# Tuning a nanobody against a DUF59 protein

The target is a DUF59 domain-containing protein, possibly just one domain of it, and the binder is a 125-residue nanobody.

Target sequence: MSTEEEIRNVLKQCYDPEIPVNIVDLGLVYGIEVKDKKVQVKMTLTAPGCPLAGFIVKDVEKKLKAIPGVDEADVQLVWDPPWSPDRMSDNAKKTLGFTR

Starting nanobody: QVQLQESGGGLVQPGSSLRLSCAASGFTSDYYADHWVRQAPGKGPEWVSIIGSGNGIINYATSVKGRFSISRDNPSKTLYLQMNSLRPEDSAVYYCARLAFYRDPSGRWYMEHYRGQGTQVTVSS

Here is the predicted structure of the unmutated complex.
């Protein structure tokens, strides 16, 4: 059985291959829902028209499906509420200059 | 128009040092992280090192830690990568890159990733 915590830990391993900050620390994950053996992740992207959006979505779905007990994984891209720097982890904020 | 332009690559022997430079121009955001990414023939891109715009947090990939040093000179808007004790496996095209955050007039944030054209580093035994 997968918990939200297990799902979130897997999502911390999801990167754009050229950007060394994972999607959880960037604050891109808006929600996780687990029902039976299905996982749904709501997430956003901040870059308009990002050509890597498909890569990131597929990587998340692949890694979630690899979890024992997960039969289906679905990533839903959402744009509301708008992403803001307040969603980043404290370390990501300091690295990117949003806090002093 | 924003631009990242790398220089300083070349052909060197194992054990040598090289210093890569990356000139940044046209950027208007104060919220960014600069980083180096390398790509060897037939391999995917590998991030190398990162330096943030904020408190200057620096990190390295384990494969280069202790040998490479990232720095930035803010007056000249230039990012550097000092590469020491070079090995043949360090041969790659090296790209400088910037992850930057902008606020549009409606107050929404967006993130953009920029990458230069690359400079070739070849370490030949």
């Amino acid at each position: 059985m997968s918990t939200e915590e297990e799902i979130r830990n897997v999502l911390k391993q999801c990167y754009d291959p050229e950007i060394p900050v994972n999607i959880v620390d960037l604050g891109l994950v808006y929600g996780i829902e687990v029902k039976d053996k299905k996982v749904q992740v709501k997430m956003t992207l901040t870059a308009p028209g990002c050509p890597l959006a498909g890569f990131i979505v597929k990587d998340v779905e692949k890694k979630l499906k690899a979890i024992p007990g997960v039969d289906e994984a679905d990533v839903q891209l959402v744009w509301d509420p708008p992403w803001s720097p307040d969603r980043m982890s404290d370390n990501a904020k300091k690295t990117l200059g949003f806090t002093r | 128009q924003v631009q990242l332009q790398e220089s300083g690559g070349g052909l060197v022997q194992p054990g040598s040092s090289l210093r890569l430079s990356c000139a940044a121009s046209g950027f208007t955001s104060d919220y960014y992280a600069d980083h180096w990414v390398r790509q060897a023939p037939g391999k995917g891109p590998e991030w190398v090192s990162i330096i943030g715009s904020g408190n200057g947090i620096i990190n390295y990939a384990t494969s280069v830690k202790g040998r490479f040093s990232i720095s930035r000179d803010n007056p000249s808007k230039t990012l550097y990568l000092q590469m020491n004790s070079l090995r043949p496996e360090d041969s790659a095209v090296y790209y400088c890159a910037r992850l930057a955050f902008y606020r549009d007039p409606s107050g929404r944030w967006y993130m953009e990733h920029y990458r230069g054209q690359g400079t070739q580093v070849t370490v030949s035994s």

The site is mostly loops. It takes in the target's acidic D16 to P20 stretch, its T46 to P48 loop, a nonpolar patch around its W83 and P85, and its helix end and tail from K94 to R100.

All structures and outcomes here come from computed estimates of interface quality, and none has been checked by experiment. Numbering is sequential along each chain rather than by an antibody scheme, and residues belong to the nanobody unless marked as the target's. Each variant is built on and compared with the best design so far, called the reference.

## CDR3 and the flank of CDR2

W109F, in CDR3, is computed to be unfavorable. The starting tryptophan lies against target W83, S84, P85 and F98, whereas the phenylalanine variant cannot be placed reliably on the target. The smaller ring may cover too little of this patch.

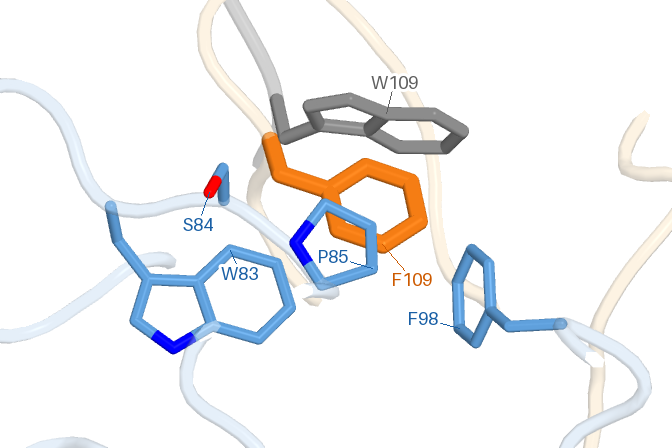
W109F overlaid on the earlier pose near target W83, S84, P85 and F98, with the old side chain gray, the new one orange and target residues blue. The close-ups each come from a single predicted structure, whose polar contacts are dashed; the discussion ignores those that don't recur across predictions.

I57N+W109L also scores below the starting design. It replaces both the tryptophan and a CDR2 isoleucine that rests on target K94 and T95. Again no trustworthy binding geometry emerges, and the two changes' effects cannot be separated.

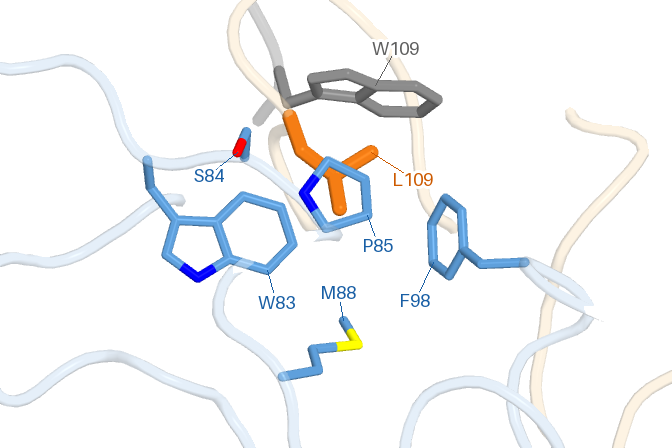
W109L overlaid on the earlier pose, with target W83, P85, M88 and F98.

I57V+M111W leaves computed binding about level. Valine keeps target K94 but loses target T95. In CDR3, tryptophan hydrogen-bonds to target T46, as the methionine's backbone does, and also reaches target L26, L28 and W83, while H113 slips off target I19. Gains and losses may cancel, and neither change is kept.

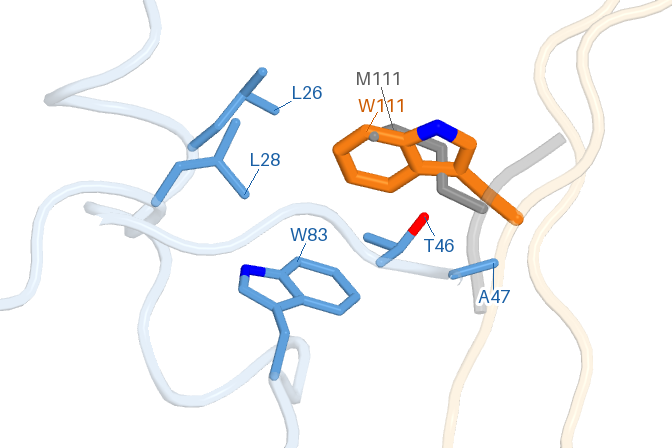
M111W among target L26, L28, T46, A47 and W83.

## The CDR3 base and the target's acidic loop

H113Y makes little difference in silico. Like histidine, tyrosine sits against target E18 and I19, and its added hydrogen bond to that glutamate brings no clear benefit.

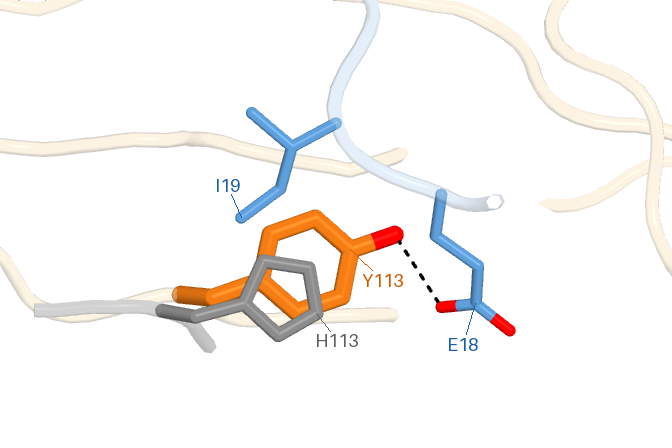
H113Y beside target E18 and I19.

H113K is expected to enhance affinity and becomes the reference. Lysine keeps the contact with target I19 and forms salt bridges with target D16 and E18, although framework P45 loses touch with the latter. A flexible, positive side chain plausibly suits these carboxylates better than the largely neutral rings of histidine and tyrosine.

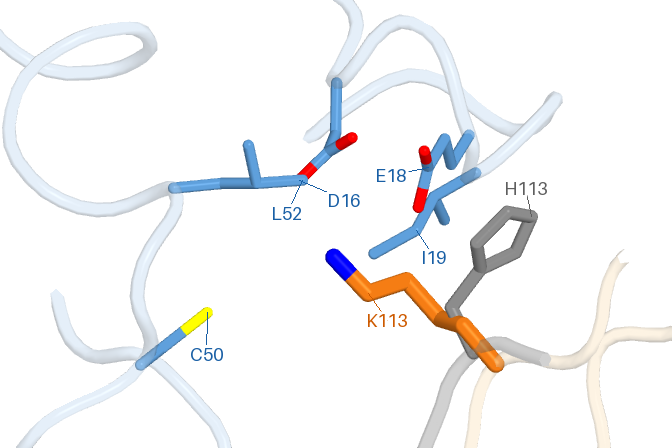
H113K with target D16, E18, I19, C50 and L52.

## CDR2 and the target's helix end

With S53I, computed binding goes down. Serine only grazes target G97 in the reference, while isoleucine presses against target G97 and F98 and makes a main-chain hydrogen bond with target L96. These added contacts do not explain the decline, though a branched side chain might strain the CDR2 turn.

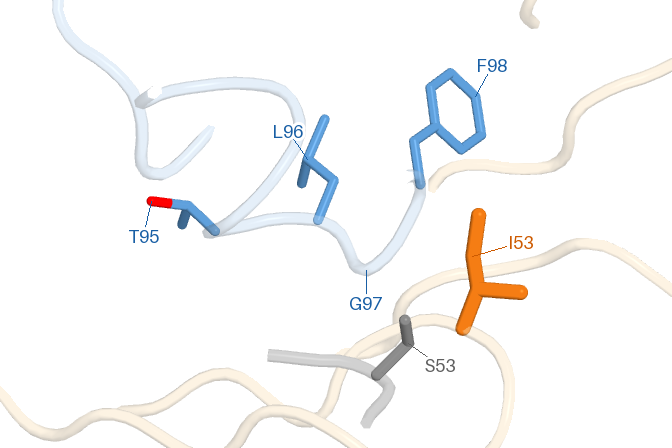
S53I alongside target T95, L96, G97 and F98.

G52A outperforms the reference in silico and is carried forward. Glycine brushes target T95, and alanine makes similarly faint contact with target K94, T95 and G97. Elsewhere, framework V37 and P45 settle onto target E18, while L99 and K113 leave target I19. With so little direct contact, the methyl group may work by steadying the loop.

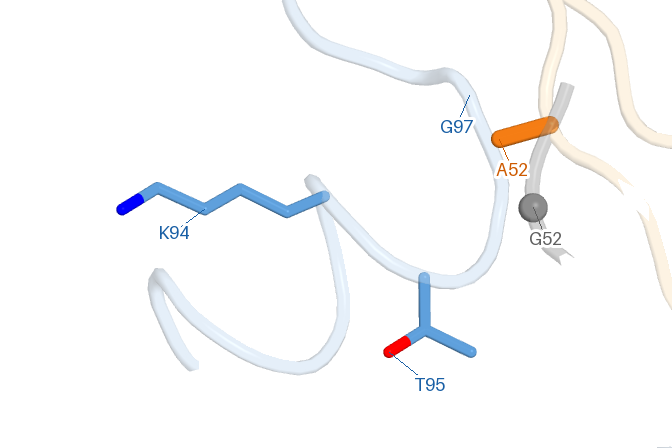
G52A near target K94, T95 and G97.

I57N, now on its own, is computed to be strongly unfavorable. Isoleucine only skims target K94 at this stage, and asparagine hydrogen-bonds to that residue's backbone. A52 and L99 gain contacts, but Y31 loses target F98 and R100, and P45 loses target E18. A polar group here may unsettle how the nanobody sits, at a cost the new bond cannot repay.

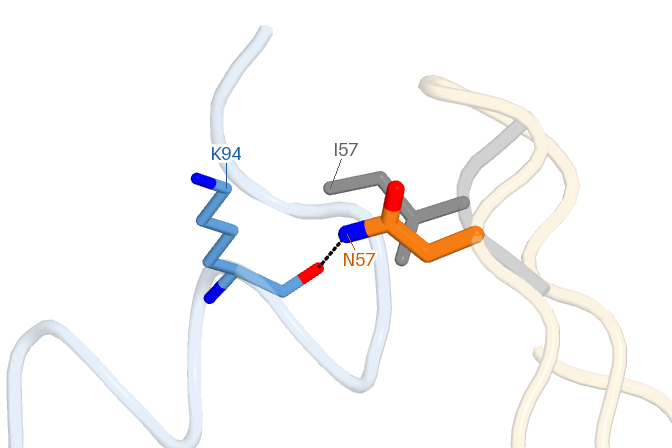
I57N next to target K94.

N55D scores about even with the reference. Asparagine lightly touches target K94 and T99, whereas aspartate finds no lasting partner despite the nearby lysine. Contacts elsewhere shift in both directions, and N55 stays.

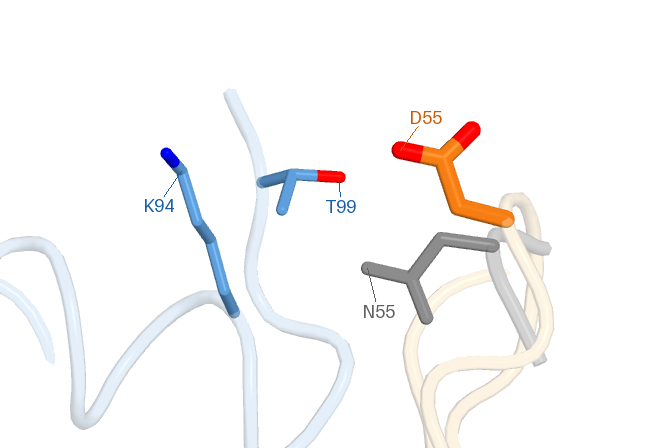
N55D with target K94 and T99.

A52S+E112S is also neutral in silico and is not kept. Serine at 52 has the same glancing contacts as alanine, and CDR3 position 112 has no stable target contact before or after. New packing by H35, W47 and I50, alongside a loss at V37, brings no net improvement.

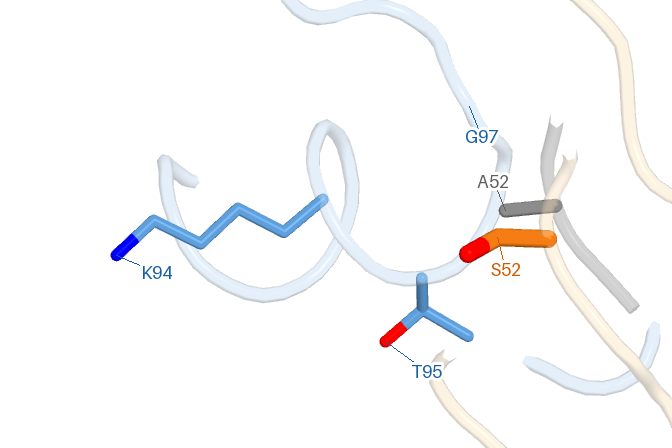
A52S facing target K94, T95 and G97.

## The loops around the target's tail

Y32I+F101H sends computed binding sharply down. In CDR3, F101 nestles among target P85, M88, L96 and F98, and histidine retains only a trace of contact with the last. In CDR1, position 32 trades a main-chain hydrogen bond with target G97 for contact with target L96 and F98. The whole pose shifts, with Y31 and A33 losing contacts. A more polar ring probably fits this greasy patch poorly, but either change could be responsible.

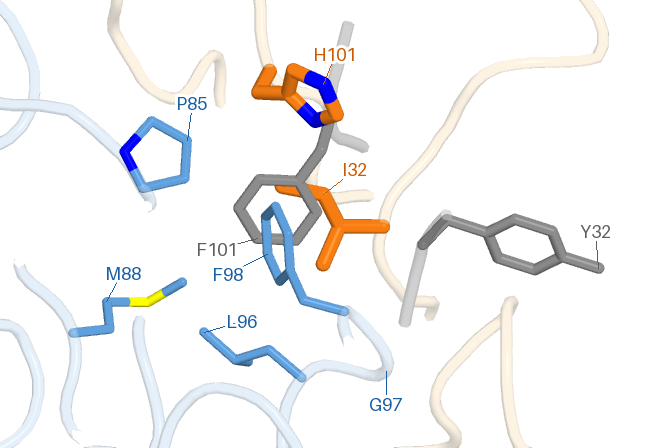
Y32I and F101H with target P85, M88, L96, G97 and F98.

Y32S underperforms in silico. The main-chain hydrogen bond to target G97 disappears, leaving serine in marginal contact with target L96. Since both variants lacking this tyrosine lose the bond, its ring may help hold the CDR1 backbone in position.

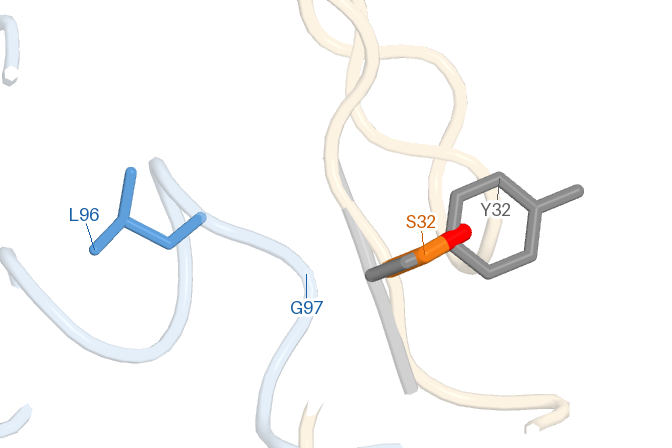
Y32S near target L96 and G97.

Back in CDR2, N55E has no clear effect on predicted affinity. Like aspartate, glutamate gives up the faint contacts with target K94 and T99 and finds no replacement. Target R100 now meets W109 but also lies close to the like-charged R103, which may offset any benefit.

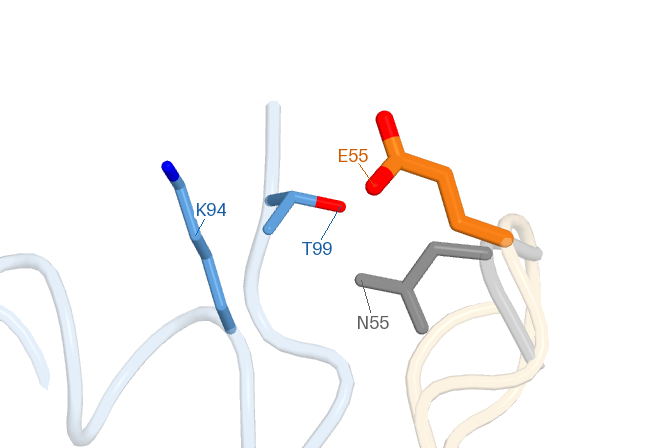
N55E beside target K94 and T99.

W109F, repeated on the current reference, scores far below it. This time phenylalanine is modelled against target P85 and F98, the same partners as tryptophan. N55 and L99 gain contacts, while Y31 loses target R100 and both V37 and P45 lose target E18. Touching the same residues is apparently not enough, and the broader indole surface is probably what matters.

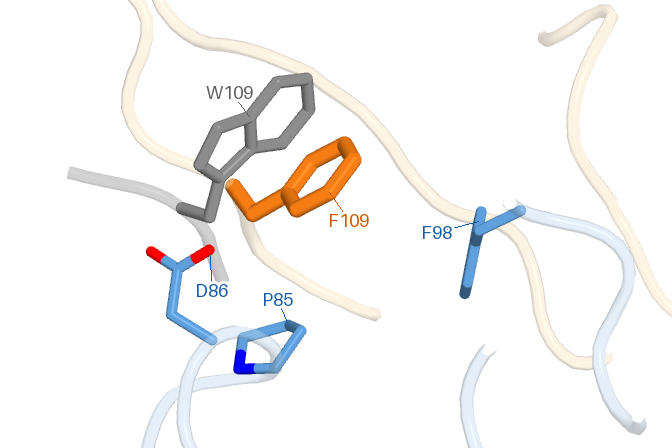
W109F against target P85, D86 and F98.

## The edges of CDR1 and CDR3

D30E+E112Y is computed to be favorable, and both changes enter the reference. In CDR1, aspartate's slight contact with target R100 is gone with glutamate. In CDR3, tyrosine leans on target A47, where E112 has no steady partner. S53 also gains a hydrogen bond to the backbone of target G97, F101 reaches target W83, L99 moves from target L96 to target I19, and P45 leaves target L52. The tyrosine contact is a tempting explanation, but neither change is tested alone.

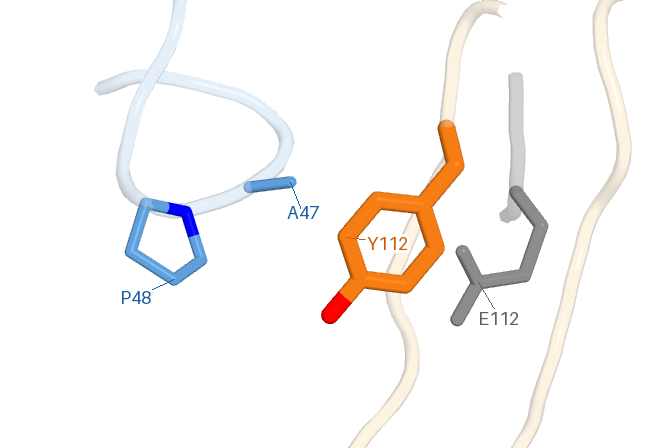
E112Y beside target A47 and P48.

## CDR2 position 52

A52I is expected to reduce affinity greatly. Alanine just reaches target K94, T95 and G97, and with isoleucine the complex has no dependable pose. There is probably too little room for a bulky, branched side chain.

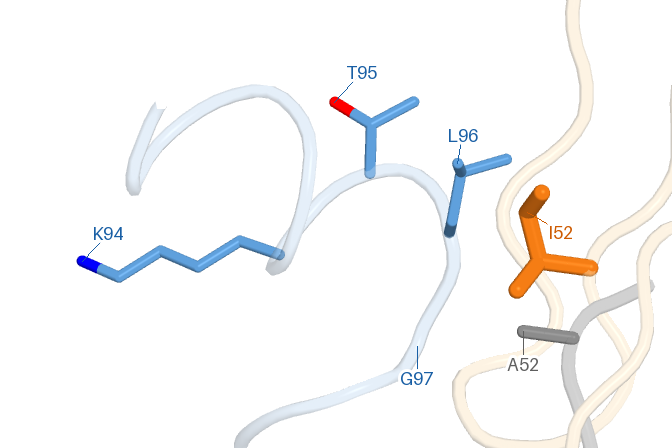
A52I overlaid on the earlier pose, with target K94, T95, L96 and G97.

A52D scores below the reference as well. Aspartate grazes target K94 and G97 without forming a salt bridge. M111 gains target L96, but W47 and S53 lose their hydrogen bonds to the backbones of target P17 and G97, respectively. As serine appears tolerated, the likely problem is extra size or charge rather than polarity alone.

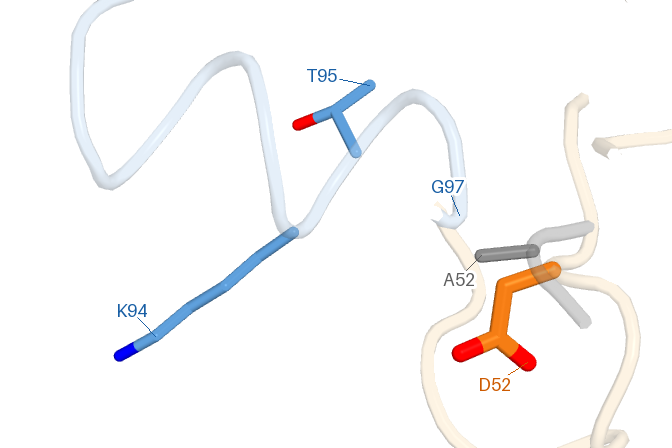
A52D near target K94, T95 and G97.

## The interface as a whole

The best design is D30E+G52A+E112Y+H113K. It scores far above the start in silico, and its interface is predicted with confidence.

Final nanobody: QVQLQESGGGLVQPGSSLRLSCAASGFTSEYYADHWVRQAPGKGPEWVSIIASGNGIINYATSVKGRFSISRDNPSKTLYLQMNSLRPEDSAVYYCARLAFYRDPSGRWYMYKYRGQGTQVTVSS

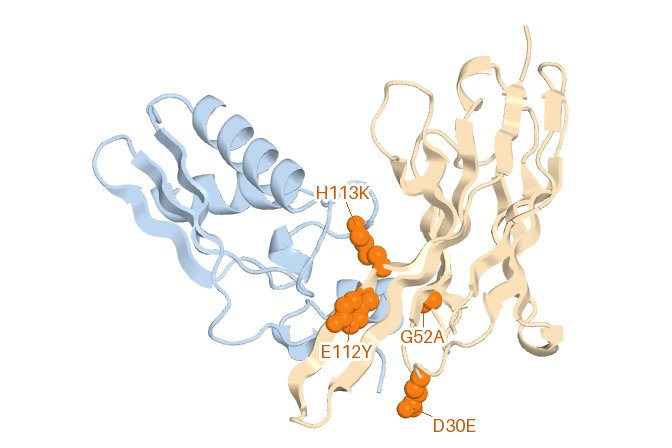
The final complex, with the target pale blue, the nanobody pale orange and side chains that differ from the start as orange spheres.

The predictions favor positive charge at the target's acidic loop, where K113 pairs with target D16 and E18 and framework R115 also engages the glutamate. V37, P45, W47, I50 and L99 pack around that same loop. On the nonpolar patch around target P85 and F98, they favor tryptophan at 109, with F101 beside it, although F101 is only tested in a pair. Y110, M111 and Y112 cover target T46 to P48, with the M111 backbone supplying hydrogen bonds.

Along the target's helix end and tail, where Y31 and A33 pack, the modelled preferences are tyrosine at 32, a small uncharged residue such as alanine at 52, serine at 53 and an aliphatic side chain at 57. Acidic residues at 55 offer no computed gain. The predictions argue against shrinking W109 or Y32, putting bulk or negative charge at 52, and using isoleucine at 53 or asparagine at 57, even though those last two changes each form a new hydrogen bond.